User: The target is an AfsR/SARP family transcriptional regulator from Bacillaceae, possibly one domain of it: MKWRTSKAKELFAYMLEHKNEMIYRDTILELFWPESDIDKAPKQLYTAIYTIRKTLKNYGVEGVGISSTLLSSGYKLVVENIVVDVEQWLSPPI

The starting nanobody, numbered sequentially along its chain, is: QVQLVESGGGLVQAGGSLRLSCAASGRTVRIEDMGWFRQAPGKERDIVAAIELREGYTYYADSVKGRFTISRDNAKNTVYLQMNSLKPEDTAVYYCNAYIIPISTGSGTWSWGQGTQVTVSS

A model of the two together, with the target as the first chain:
């Protein structure tokens, strides 16, 4: 699977390690953008989330998506299939 | 199921402007983002702009930054694409889309409109 940015790939790997678990937005921001401007970091996170969703769409990955919560600022990578080939999803491009 | 209805396409001269609208209707669902993709003849459908409806964060393709502006009206579940300084290379079918989050559980899904033609003549 080809990723446009290393940041989006890294975030996807983190969320996949925590699949089906809610992760607070501030936790993600502290891990991935610890030194970014408070006004810029949330936009960078949205860009990464959008990139992950688009990448999954482009490769026809079904039963996997990113959901957010109504009551808290958090994200969850929802994985509906029990068979996951993480190595193919995170492999470098040829 | 959600239905997306685009409007505002048409023919315009280079340097001109158009405003696209996309209204979402149908079942009660949570829409996280709405946006616009475009497809020129013989090319793949590609991102133009997107807006996250809760916080208003935006995404723009590099080719449209500074010329196109996406905006929202959450009360109407509608987004707008203001397209300024149009170029012939902007000629395409413009598709509205939405990323839909299930209320209970499940992964999000994409929903698409039927598209509206934008033609920019030189």
């Amino acid at each position: 699977m080809k990723w446009r940015t290393s940041k989006a790939k890294e975030l996807f790997a983190y969320m996949l390690e925590h699949k089906n678990e809610m992760i607070y937005r501030d936790t993600i921001l502290e891990l991935f953008w610890p030194e970014s401007d408070i006004d810029k970091a949330p936009k960078q996170l949205y860009t990464a989330i959008y990139t992950i969703r688009k990448t999954l769409k482009n490769y026809g990955v079904e039963g996997v998506g990113i959901s957010s919560t109504l009551l808290s600022s958090g994200y969850k990578l929802v994985v509906e299939n029990i068979v996951v080939d993480v190595e193919q999803w995170l492999s470098p491009p040829i | 199921q959600v239905q997306l209805v685009e409007s505002g396409g048409g023919l315009v001269q280079a340097g001109g402007s158009l405003r696209l609208s996309c209204a979402a209707s149908g079942r009660t669902v949570r829409i996280e983002d709405m946006g616009w993709f475009r497809q020129a003849p013989g090319k793949e459908r590609d991102i133009v702009a997107a807006i996250e409806l809760r916080e208003g964060y935006t995404y723009y393709a590099d080719s449209v930054k500074g010329r196109f502006t996406i905006s929202r009206d959450n009360a109407k579940n509608t987004v707008y694409l203001q397209m300024n300084s149009l170029k012939p290379e902007d000629t395409a079918v413009y598709y509205c889309n939405a990323y839909i989050i299930p209320i209970s559980t499940g992964s999000g899904t994409w929903s698409w409109g039927q598209g509206t033609q934008v033609t920019v003549s030189s």

Expert: All structures and binding outcomes here are computer predictions, not measurements.

User: The first variant has serine in place of Arg30 and Glu52, phenylalanine in place of Tyr99 and glycine in place of Ile100. Arg30 touches target Ser68 and Leu70, Glu52 target Tyr46, and Tyr99 target Arg53 and Ile66; Ile100 has no steady partner. How is the favourability of binding affected?

Expert: It is predicted to fall sharply, with no reliable pose. Several contacts are at stake together, so no single substitution takes the blame.

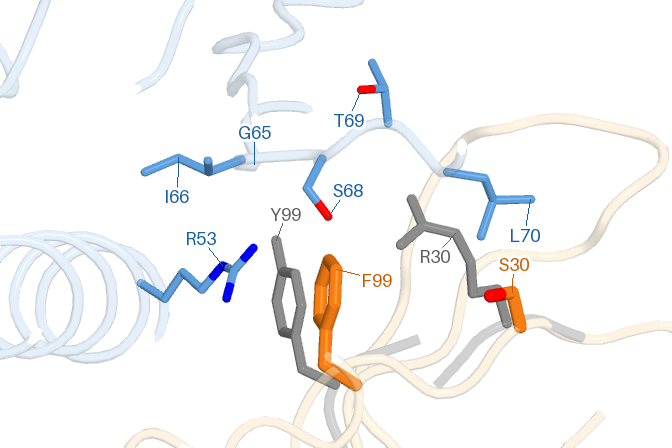
Phenylalanine in place of Tyr99 and serine in place of Arg30, overlaid on the earlier pose, with old side chains gray, new ones orange, and target residues including Arg53 and Ser68 blue. Dashes in these pictures mark polar contacts in a single prediction; the text follows the consensus of the predictions, so the two can differ.

User: Take alanine in place of Arg30, tryptophan in place of Ile101, glutamate in place of Ser107 and methionine in place of Trp110. Their present target partners include Ser68, Ser67, Glu80 and Tyr50, respectively. Is this variant predicted to bind more strongly?

Expert: No, predicted binding is weaker, and the pose is uncertain. The new glutamate might repel target Glu80, though its effect is not isolated.

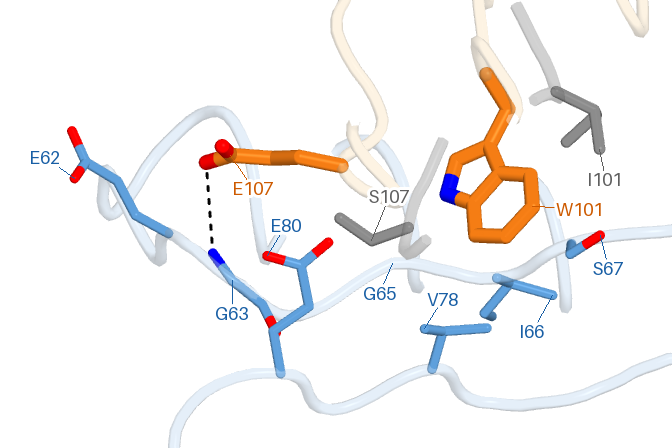
Glutamate in place of Ser107 and tryptophan in place of Ile101, near target Ser67 and Glu80.

User: Binder Ser107 lies against target Gly63, Val64 and Val78 and hydrogen-bonds to Glu80. Does arginine in its place leave binding unchanged?

Expert: No, predicted binding rises greatly, making this the running best. Arginine keeps those neighbours, adds target Gly65 and forms a salt bridge with Glu80. Its length and positive charge probably suit this acidic spot.

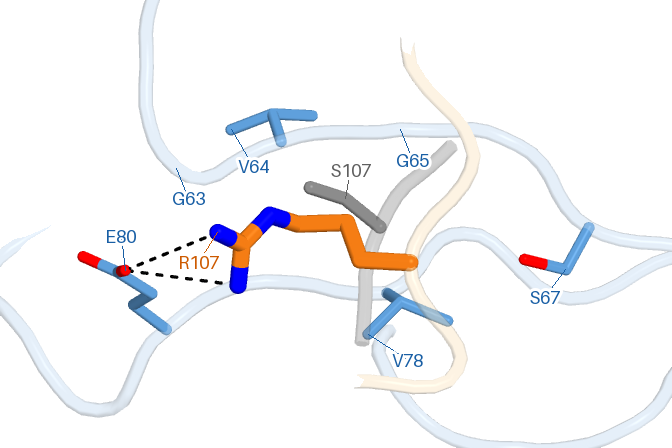
Arginine in place of Ser107, near target Val78 and Glu80.

User: Binder Glu32 pairs with target Arg53 and touches Ser67 and Ser68, while binder Arg54 grazes the loop around target Leu70. Can a variant with aspartate in place of Glu32 and alanine in place of Arg54 out-bind the running best?

Expert: Yes, it is predicted to, and both substitutions carry forward. Aspartate keeps the salt bridge and the hydrogen bonds to target Ser68, while alanine makes no lasting contact. Either a shorter acid or shedding a little-used arginine could help.

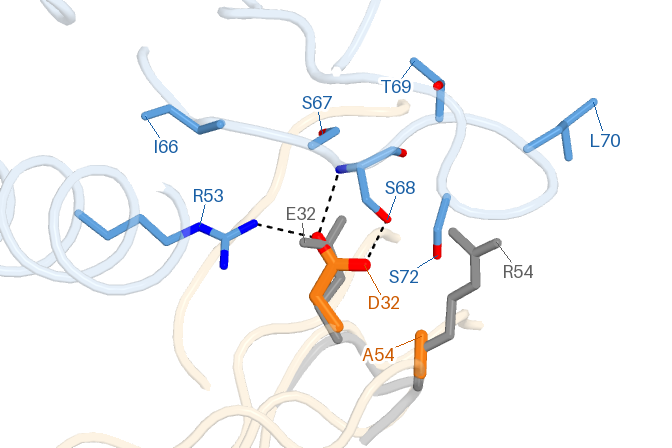
Aspartate in place of Glu32 and alanine in place of Arg54, near target Arg53, Ser68 and Leu70.

User: Consider threonine in place of Ile51, isoleucine in place of Glu52, tryptophan in place of Tyr57 and leucine in place of Tyr99. Ile51 brushes target Tyr46; Glu52 now meets target Arg25, Tyr46 and Tyr75; Tyr57 rests on target Pro42, Lys43 and Tyr46; Tyr99 meets target Arg53 and Ile66. Is this a better or worse binder?

Expert: A far worse one in the predictions, with no dependable pose. Losing a salt bridge and disturbing two aromatic contacts may all contribute.

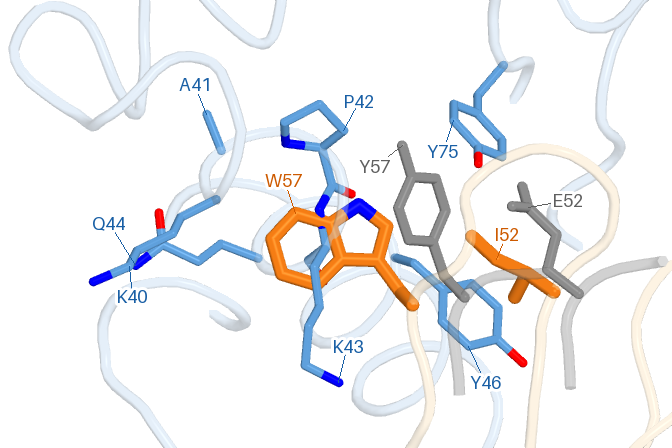
Tryptophan in place of Tyr57 and isoleucine in place of Glu52, overlaid on the earlier pose near target Pro42, Tyr46 and Tyr75.

User: Binder Tyr59 sits against target Thr47 and Tyr50, and binder Trp110 against target Tyr50, Arg53 and Lys57. How does phenylalanine in place of both affect the favourability of binding?

Expert: It is predicted to go down. Binder Phe59 keeps both partners, but Phe110 loses target Tyr50, and two framework contacts with target Lys54 disappear. The smaller ring at 110 may fill this surface less well.

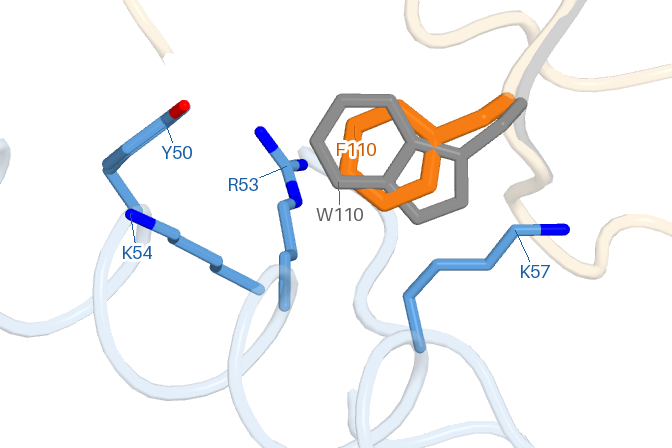
Phenylalanine in place of Trp110, near target Tyr50, Arg53 and Lys57.

User: Binder Glu52 forms a salt bridge with target Arg25, hydrogen-bonds to Tyr75 and touches Tyr46. Is glutamine in its place predicted to strengthen binding?

Expert: No, predicted binding weakens. Glutamine keeps target Tyr46 and hydrogen-bonds to Ser72, but loses Arg25 and Tyr75. Since size hardly changes, the negative charge probably matters.

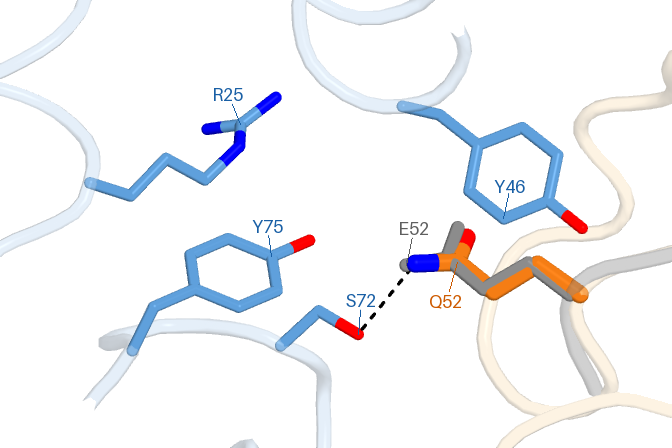
Glutamine in place of Glu52, near target Arg25, Ser72 and Tyr75.

User: Binder Glu55 has no consistent target partner. Does aspartate in its place leave binding unchanged?

Expert: Yes, predicted binding is about the same, so the running best stands. Aspartate only skims target Ser72, apparently adding little.

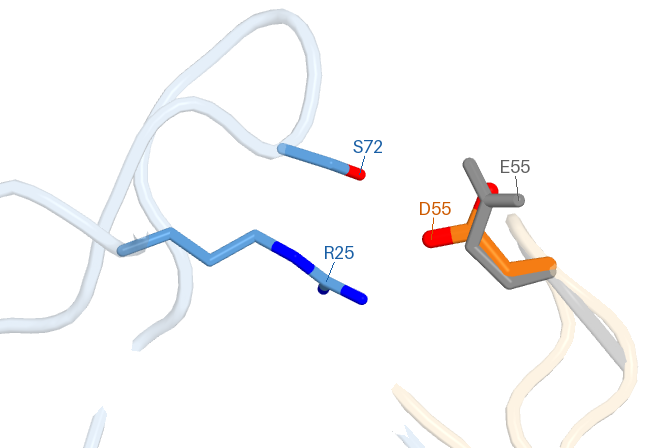
Aspartate in place of Glu55, near target Arg25 and Ser72.

User: Combine aspartate in place of the unengaged Glu55 with phenylalanine in place of Trp110, which touches target Tyr50, Arg53 and Lys57. Can this variant out-bind the running best?

Expert: No, it is predicted to fall far short. The pose shifts, and aspartate reaches target Arg25 and Ser73. However, phenylalanine misses target Lys57, and a framework salt bridge to target Lys54 and binder Arg30's hydrogen bond to the target Ser68 side chain disappear. These losses may outweigh the gains.

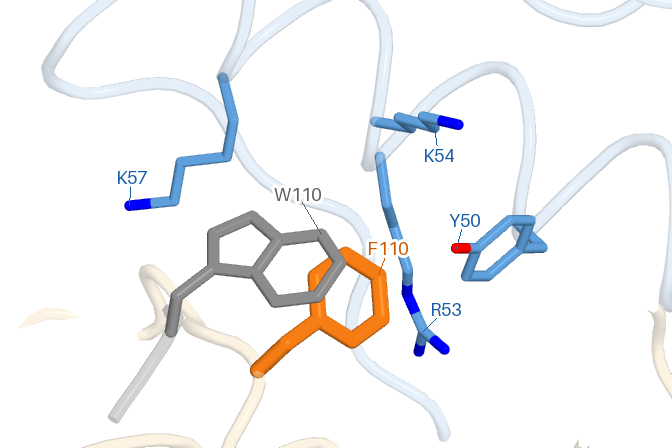
Phenylalanine in place of Trp110, beside target Tyr50, Lys54 and Lys57.

User: Binder Tyr57 covers target Pro42, Lys43 and Tyr46, and binder Tyr99 touches target Arg53 and Ile66. Do glutamine in place of Tyr57 and glutamate in place of Tyr99 make a better or worse binder?

Expert: The prediction is a far worse binder, without a clear pose. Flexible polar side chains probably cannot replace the broad packing surfaces of the rings.

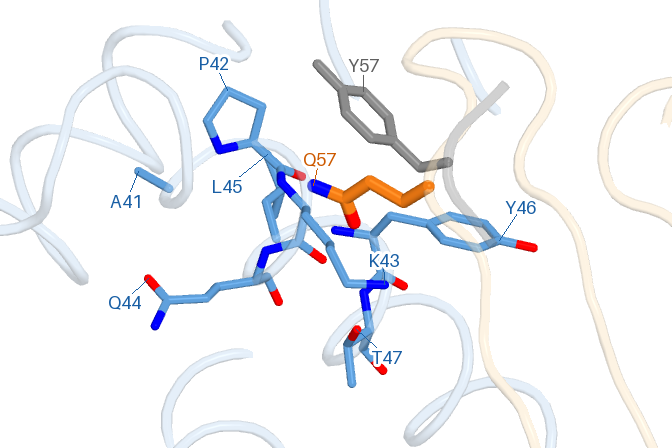
Glutamine in place of Tyr57, overlaid on the earlier pose near target Pro42, Lys43 and Tyr46.

User: How is the favourability of binding affected by serine alone in place of Tyr57, the ring against target Pro42, Lys43 and Tyr46?

Expert: It is predicted to drop steeply, and no trustworthy pose emerges. This isolates position 57, where serine is probably too small to cover the target helix.

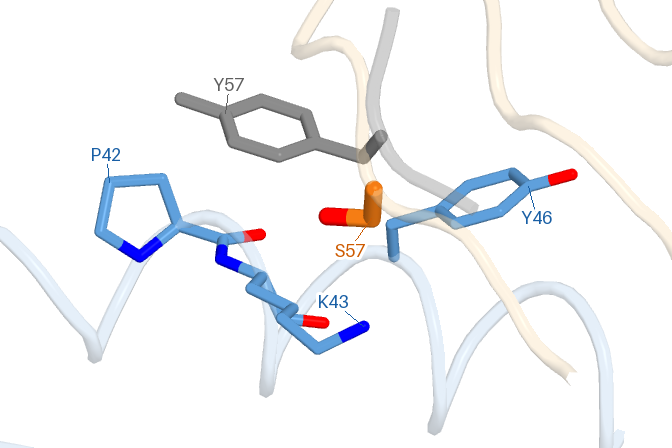
Serine in place of Tyr57, overlaid on the earlier pose near target Pro42, Lys43 and Tyr46.

User: Take aspartate in place of Arg30 and Glu55, with phenylalanine in place of Tyr59 and Trp110. Arg30 hydrogen-bonds to target Ser68, Glu55 is unengaged, and both rings touch target Tyr50. Is this variant predicted to bind more strongly?

Expert: Yes, predicted binding is stronger, and all four substitutions enter the running best. In a shifted pose, binder Asp55 forms a salt bridge with target Arg25 and hydrogen-bonds to Ser73. Binder Phe59 moves onto target Pro42 and Tyr46, and Phe110 lies against target Tyr50, Arg53 and Lys54. Binder Glu44 gains a salt bridge with target Arg4, while binder Asp30 has no steady partner.

Subsets of these substitutions tie or lose, so the benefit seems to depend on the combination. The contacts do not explain what Asp30 contributes.

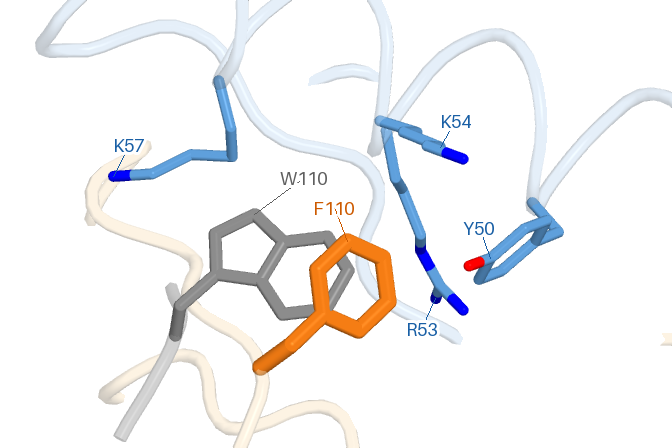
Phenylalanine in place of Trp110, near target Tyr50, Arg53 and Lys54.

User: Consider phenylalanine in place of Ala54, tryptophan in place of Tyr57, valine in place of Thr105 and histidine in place of Arg107. Ala54 now touches target Leu70, Tyr57 meets target Arg25 and Pro42, Thr105 grazes target Val78 and Glu80, and Arg107 pairs with that glutamate. Is binding unchanged?

Expert: No, predicted binding falls greatly. The larger rings reach more target residues, but histidine loses the Glu80 salt bridge, and binder Lys65 loses one with target Asp39. Extra bulk apparently fails to compensate.

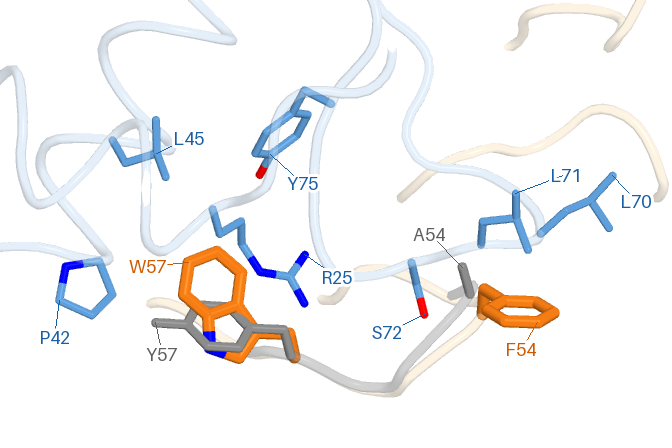
Tryptophan in place of Tyr57 and phenylalanine in place of Ala54, near target Arg25, Pro42 and Leu70.

User: Take glutamate in place of Asp32, tyrosine in place of Phe59, and serine in place of Thr105 and Arg107. Asp32 holds target Arg53, Ser67 and Ser68, Phe59 touches target Pro42 and Tyr46, and the other two sit by target Glu80. Can this variant out-bind the running best?

Expert: No, it is predicted to roughly tie, and is not kept. Positions 32 and 107 lose their salt bridges, but tyrosine hydrogen-bonds to target Arg25 and Tyr75, and binder Ser107 to the backbone of target Gly63. Gains and losses may cancel.

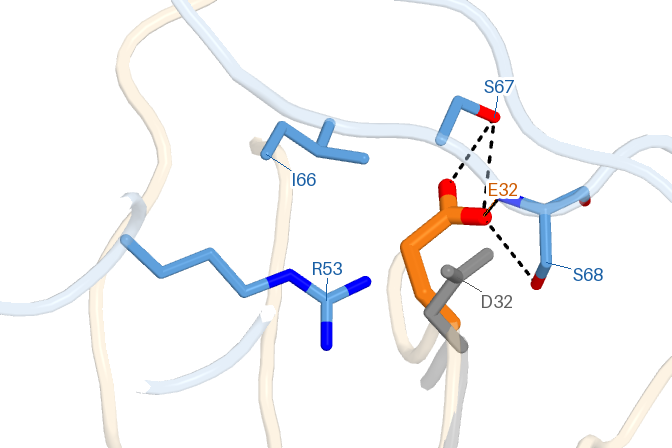
Glutamate in place of Asp32, near target Arg53, Ser67 and Ser68.

User: Binder Asp33 hydrogen-bonds to target Tyr46 and pairs with Arg53, while binder Tyr57 rests on target Arg25 and Pro42. Do tryptophan in place of Asp33 and glutamine in place of Tyr57 make a better or worse binder?

Expert: A much worse binder is predicted, with no settled pose. Tryptophan removes a charge and may crowd the site, but losing Tyr57 could be enough by itself.

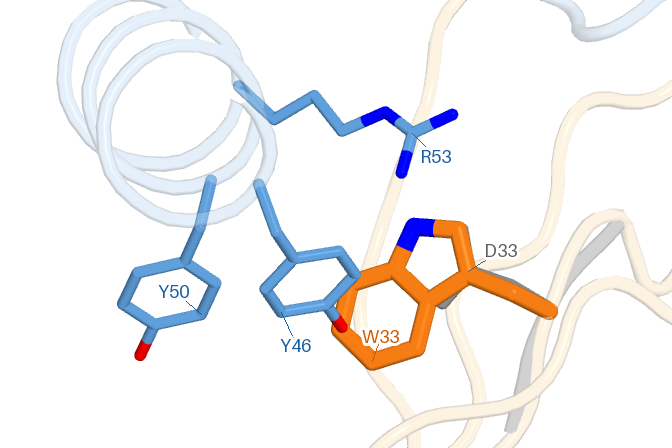
Tryptophan in place of Asp33, overlaid on the earlier pose near target Tyr46, Tyr50 and Arg53.

User: Binder Tyr99 leans on target Arg53. How does isoleucine in its place affect the favourability of binding?

Expert: It is predicted to fall sharply, leaving no reliable pose. A branched side chain probably cannot match tyrosine's reach and flat face against arginine.

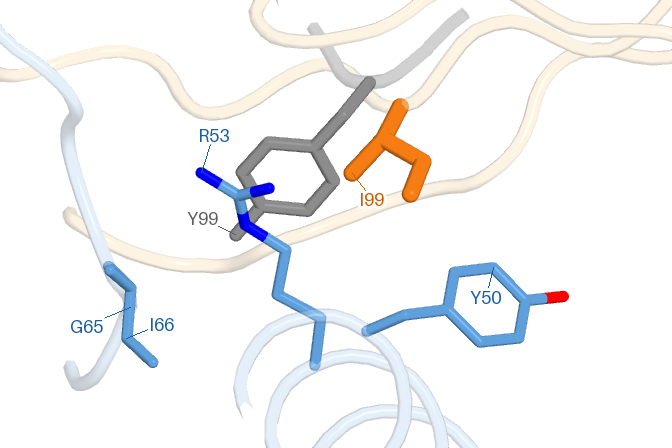
Isoleucine in place of Tyr99, near target Arg53 and Ile66.

User: Which design is best overall?

Expert: It carries Asp30, Asp32, Ala54, Asp55, Phe59, Arg107 and Phe110, has a confidently modelled interface, and is predicted to bind far better than the start: QVQLVESGGGLVQAGGSLRLSCAASGRTVDIDDMGWFRQAPGKERDIVAAIELADGYTFYADSVKGRFTISRDNAKNTVYLQMNSLKPEDTAVYYCNAYIIPISTGRGTFSWGQGTQVTVSS

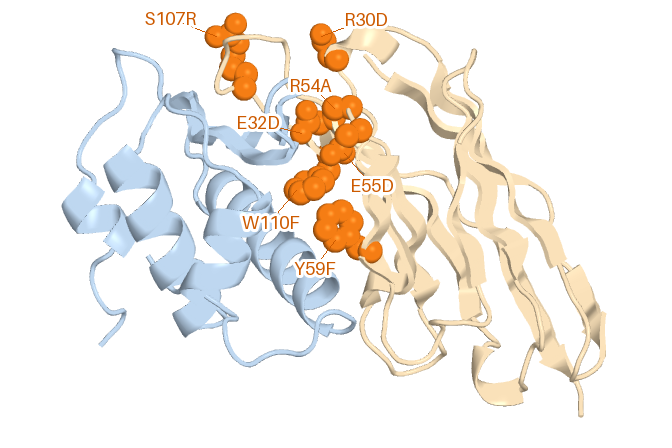
The whole final complex, with the target pale blue, the binder pale orange and side chains differing from the start as orange spheres.

User: What does this target want from a binder?

Expert: The predictions favour aromatic packing surrounded by complementary charges. Binder Tyr57, Phe59, Tyr99 and Phe110 cover the target helix from Pro42 to Lys54. Binder Asp32 and Asp33 pair with target Arg53, Asp55 with target Arg25, and Arg107 with target Glu80. That arginine is the clearest single gain, although a variant with serine there and other substitutions ties. Glutamate is favoured over glutamine at binder position 52, at least before the pose shifts.

The predictions argue against non-aromatic residues at binder positions 57 and 99, and against adding bulk at the expense of salt bridges. They favour phenylalanine at 59 and 110 only alongside aspartate at 30 and 55, so those four are best treated as a set.